Interviewer: Which surface of the target, a DUF5678 domain-containing protein from Planctomycetota, does this 77-residue minibinder cover?
Target sequence: MNMQEFLKNRQQFCPDELAKYAGKFVAWSPDGSRILASDDDEFRLDATIKASGHDPADVLVSFVPYPDEVILGGGGIVE
Starting binder: SNELLKILEEYAEFIKEVPEEQVDIPVEMVKQLMRQHGISDEIFYEARKWYKEEKKKGEKSPKELYVEMVEKIMKAQ

Designer: A hydrophobic patch formed by the target's M3, F6, L7 and L60, with acidic E42 and D46 alongside. The binder's second helix lays I25 and M29 on the patch, while its K31, R35 and R48 pair with the acids. All structures and outcomes here are computed, and none is confirmed by experiment.

Interviewer: Each variant is compared with the incumbent, the best design so far. What does Q22L+Q36K do?

Designer: It is expected to help, and becomes the incumbent. Binder L22 gives up a hydrogen bond to target Q11 but still rests against it. K36 trades a hydrogen bond to the target's A57 backbone for a salt bridge with D58. That charge pairing may be the gain, though neither substitution is isolated.

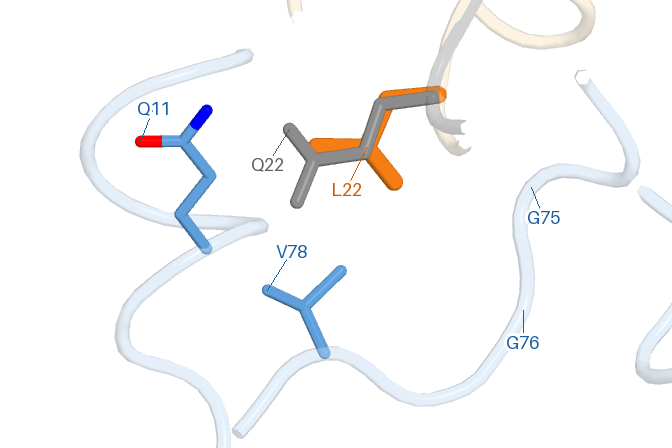
Q22L near target Q11, with the old side chain gray, the new one orange and target residues blue. Here and below, any dashes link polar atoms that lie close in one sampled model; the description keeps to bonds found in a majority of the models.

Interviewer: And M29L+Q32A?

Designer: The modelled interface deteriorates sharply, leaving no reliable placement. Binder M29 touches target M1, M3, F6 and L60, while Q32 hydrogen-bonds to the backbone of P56, A57 and V59. Alanine cannot make those bonds, and leucine may fit the patch poorly.

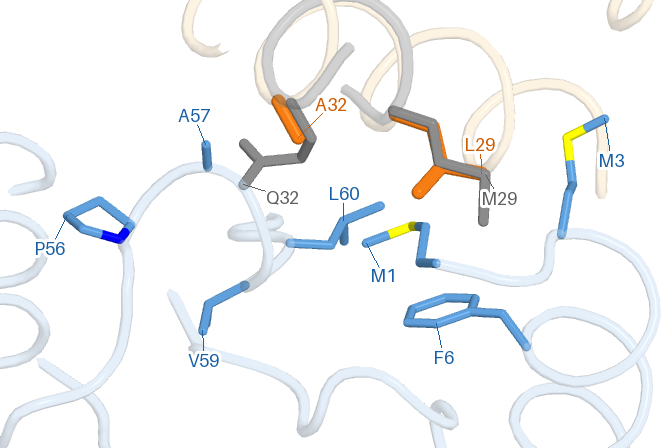
M29L+Q32A with target M1, M3, F6, P56, A57, V59 and L60.

Interviewer: What about Y11W+P26I?

Designer: Predicted affinity is about unchanged. Binder W11 lies on target M3 just as tyrosine does. I26 reaches M3 as well as L7, but binder I25 loses target L60, so the changes may cancel.

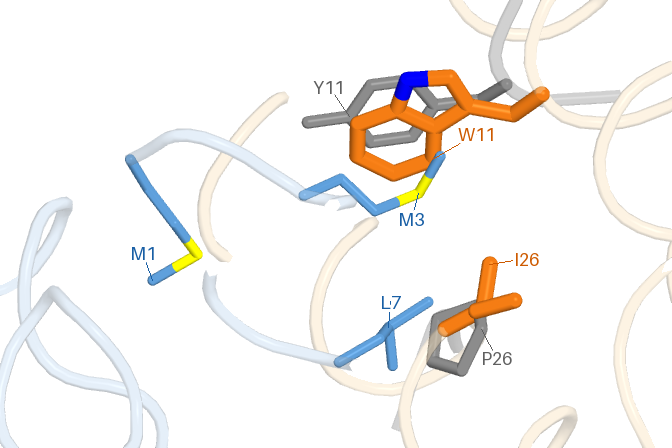
Y11W+P26I beside target M1, M3 and L7.

Interviewer: How does F14L+K31V fare?

Designer: It is far less likely to bind, by the model, which cannot settle on a pose. In the incumbent, F14 covers target M3, Q4 and L7, and K31 forms a salt bridge with target E42. Valine cannot supply that charge, though either substitution could be responsible.

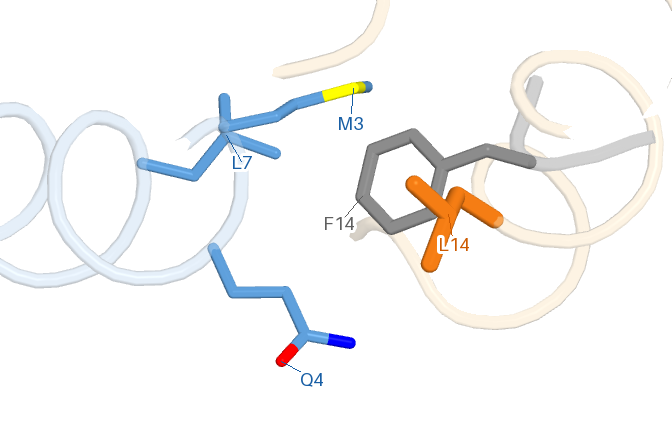
F14L with target M3, Q4 and L7.

Interviewer: What happens with E20R+D24E?

Designer: It is expected to hurt badly, and the docking becomes uncertain. Both original binder residues hydrogen-bond to target G73, backbone to backbone. New side chains could in principle keep such bonds, so the contacts don't explain this result.

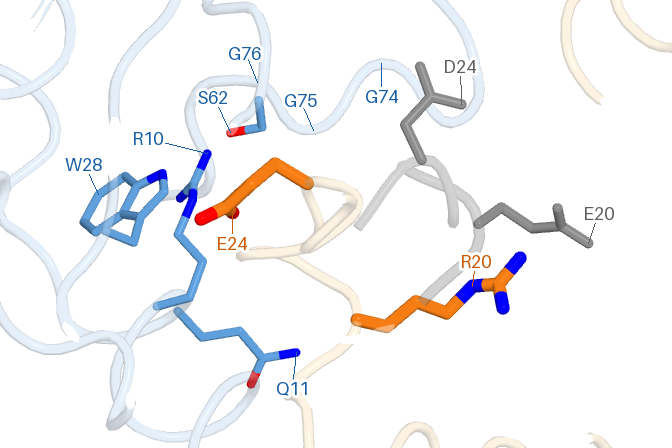
E20R+D24E laid onto the incumbent's pose, near target R10, Q11 and G74 to G76.

Interviewer: And E21M+K31F?

Designer: The model finds it much less likely to bind and offers no trustworthy complex. Binder E21 only grazes the target's glycine-rich tail, whereas replacing K31 again removes a salt bridge to target E42. That makes the lysine the likelier cause.

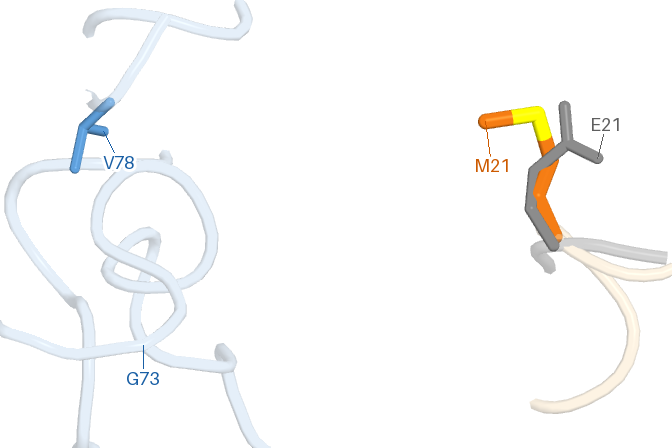
E21M near target G73 and V78.

Interviewer: What comes of F14Q+M29F?

Designer: The modelled interface improves, and both substitutions carry forward. Binder F29 keeps methionine's contacts with target M1, M3, F6 and L60 and adds N2, plausibly because a broad ring covers the patch well. Q14 lets go of target L7, which binder L22 now touches. Evidently position 14 need not be aromatic in this setting.

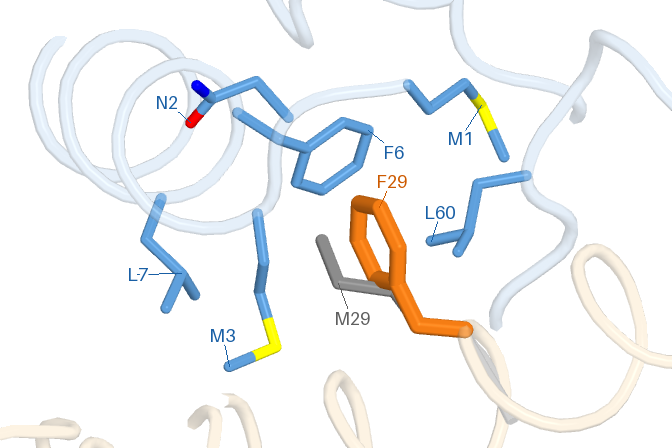
M29F among target M1, N2, M3, F6, L7 and L60.

Interviewer: From there, E28Q+F29H?

Designer: This is expected to reduce affinity greatly, with no dependable pose. Histidine puts a smaller, polar ring where binder F29 meets the hydrophobic patch, probably a poor match. Binder E28 rests on target L60 near the like-charged E42, and any benefit from neutralizing it is not visible here.

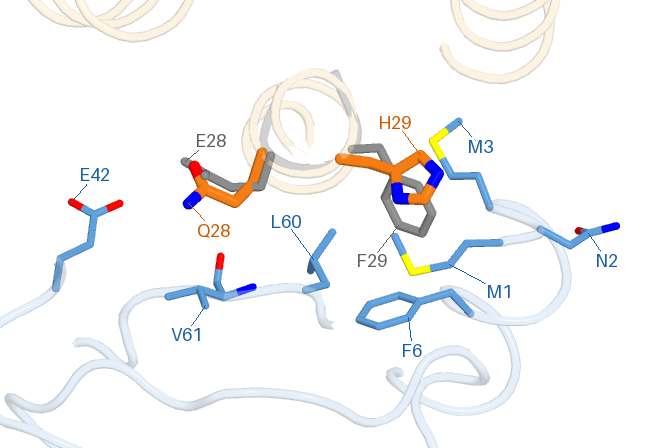
E28Q+F29H overlaid on the incumbent's pose, with target M3, F6, E42 and L60.

Interviewer: What about K31A+R35P?

Designer: The modelled interface deteriorates so far that the binder's position is unclear. Two salt bridges are removed, binder K31 to target E42 and binder R35 to target D46. Proline may also distort the main binding helix.

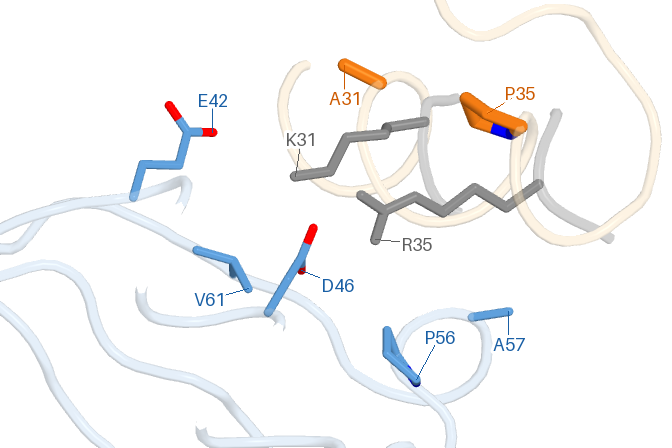
K31A+R35P superimposed on the incumbent's pose, near target E42, D46, P56 and A57.

Interviewer: And P26M+K52Y?

Designer: It is expected to enhance affinity, and becomes the incumbent. Binder M26 spans target M3 and L7, where proline touches only M3. Y52 reaches target I77 from a position that had no stable contact. Both add nonpolar contact, so either may contribute. Binder E21 also gains a hydrogen bond to target Q11, while Q14 leaves the interface.

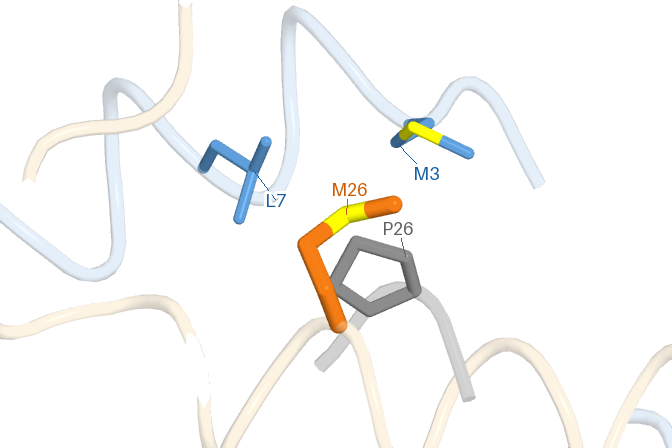
P26M with target M3 and L7.

Interviewer: What does N2M+K56A do?

Designer: The modelled interface holds level. Neither binder position has a lasting contact with the target, before or after.

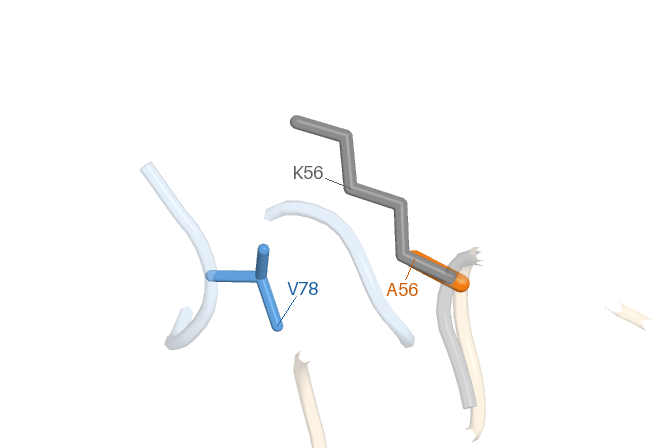
K56A near target V78.

Interviewer: How about E21K+F29Y?

Designer: That variant is expected to hurt. Binder K21 loses the hydrogen bond to target Q11. Y29 keeps M3, F6 and L60 and hydrogen-bonds to the M3 backbone, but loses M1. Neighboring binder residues shed contacts too, so the added hydroxyl may unsettle the fit, although the lysine could also be the cause.

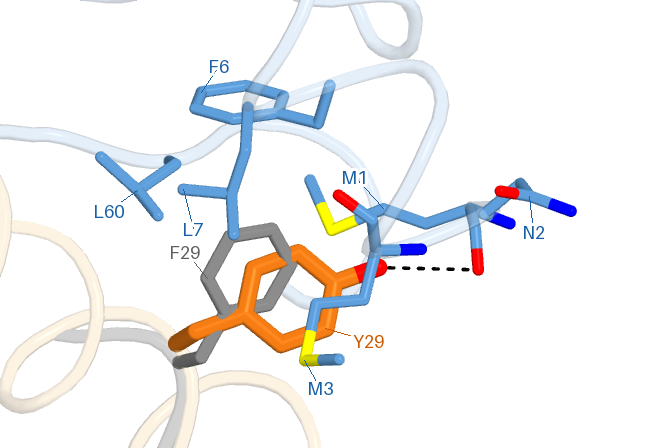
F29Y among target M1, N2, M3, F6, L7 and L60.

Interviewer: And E21Y+D24P?

Designer: No real change in affinity is expected. Binder Y21 only brushes target R10 and Q11, and P24 loses a faint contact with G73 and G74. The hydrogen bond to Q11 therefore looks dispensable. The neighboring contacts lost in the previous variant vanish here too, so they are a weak explanation for that decline.

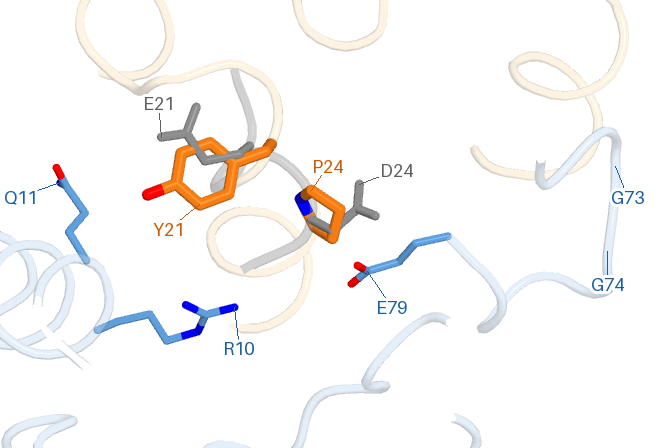
E21Y+D24P near target R10, Q11, G73 and G74.

Interviewer: What about K49H+K56A?

Designer: It is about as likely to bind as the incumbent, by the model. Old and new side chains at both third-helix positions make no consistent contact with the target.

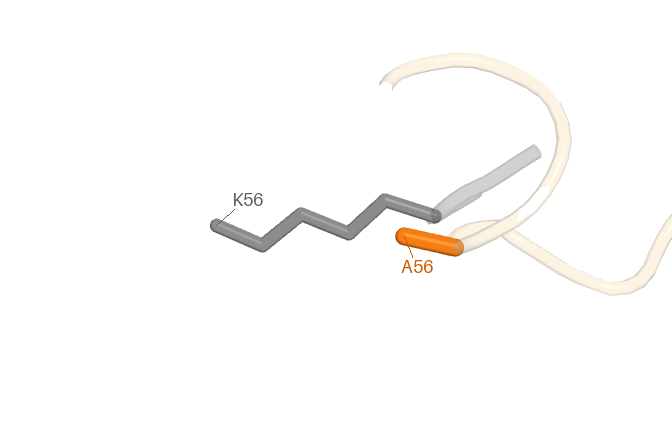
K56A, with no target residue close enough to be drawn.

Interviewer: And K16E+D24P?

Designer: It is expected neither to help nor to hurt. Binder position 16 stays off the interface despite its charge reversal, and P24 again gives up only a glancing touch on target G73 and G74.

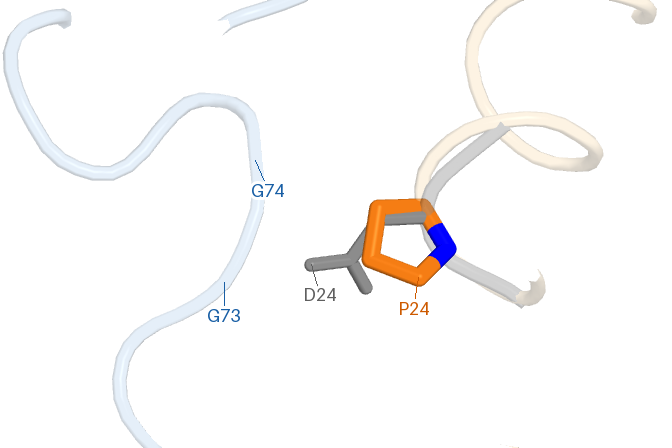
D24P near target G73 and G74.

Interviewer: What follows from I25V+E28N?

Designer: A large drop in affinity is expected. Binder V25 keeps target F6 and L60 but no longer reaches L7 or R10, and N28 keeps L60 but loses S62. Both side chains are shorter, which probably leaves the center of the interface underfilled.

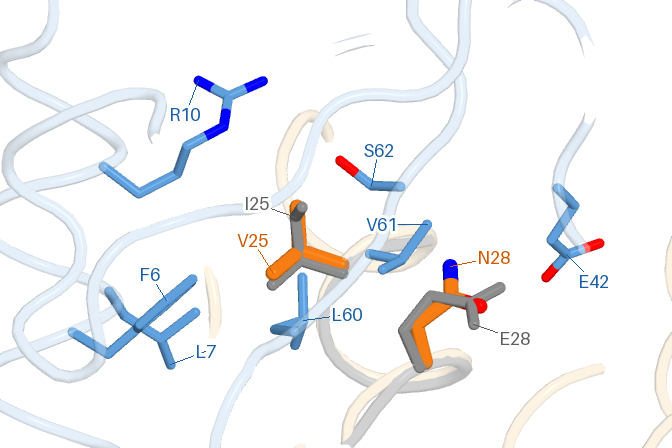
I25V+E28N with target F6, L7, R10, E42, L60 and S62.

Interviewer: And Y45N+K49N?

Designer: The modelled interface deteriorates. Binder Y45 lies against target F43, and asparagine loses that aromatic contact. Position 49 has no steady partner either way, so the tyrosine is the likelier cause. Binder Q32 also loses its hydrogen bonds to the target's P56 and V59 backbone.

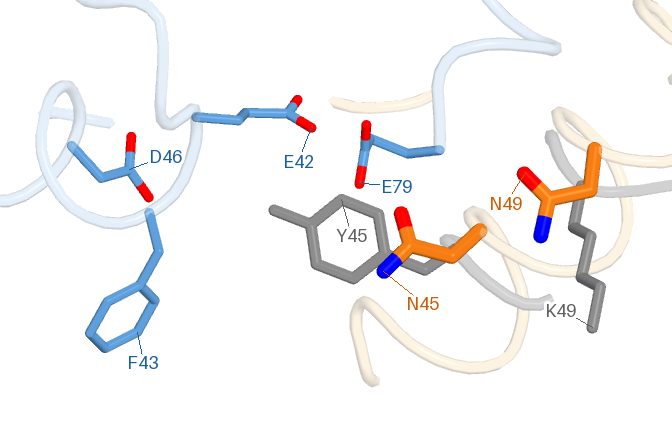
Y45N+K49N near target E42, F43, D46 and E79.

Interviewer: What about E28H+Y52R?

Designer: It is far less likely to bind, by the model. Binder H28 adds a hydrogen bond to the target's V61 backbone, and R52 swaps contact with target I77 for a salt bridge with E79. The lost I77 contact may matter, as may binder Q32's lost bond to target P56, but the contacts don't account for so large a drop.

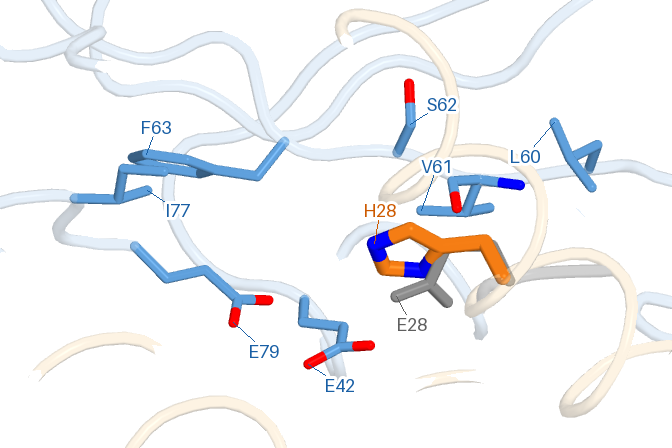
E28H with target E42, L60, V61 and S62.

Interviewer: Which design comes out best overall?

Designer: The one carrying F14Q+Q22L+P26M+M29F+Q36K+K52Y. Its modelled interface is confidently placed and greatly improved over the start.
Final binder: SNELLKILEEYAEQIKEVPEELVDIMVEFVKQLMRKHGISDEIFYEARKWYYEEKKKGEKSPKELYVEMVEKIMKAQ

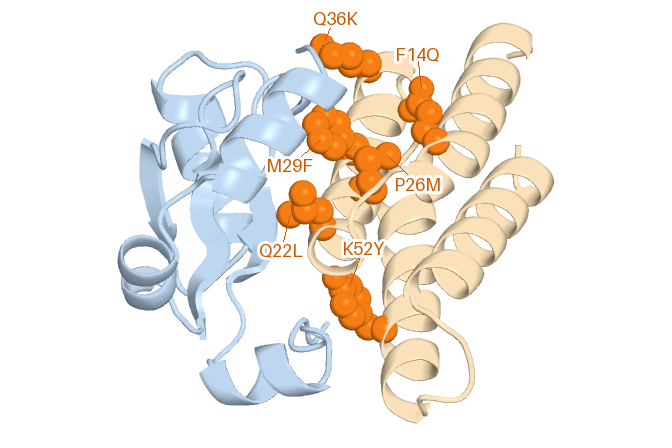
The final complex, with the target pale blue, the binder pale orange and side chains that differ from the start as orange spheres.

Interviewer: So what does this target want from a binder?

Designer: The predictions favor full hydrophobic coverage of target M3, F6, L7 and L60, supplied by binder I25, M26 and F29, with L22 at the edge. Around that core they favor positive side chains: K31 and R48 facing target E42, R35 facing D46, and K36 facing D58. Binder Q32 bonds to the target's backbone, while Y45 and Y52 cover target F43 and I77. Binder positions 2, 16, 49 and 56 appear to matter little.

The predictions discourage shortening I25, putting a polar ring at 29, removing K31 or placing proline at 35. They also favor keeping E28 despite the nearby target E42, since every variant replacing it fares much worse. Because all substitutions come in pairs, these preferences for individual positions remain inferences.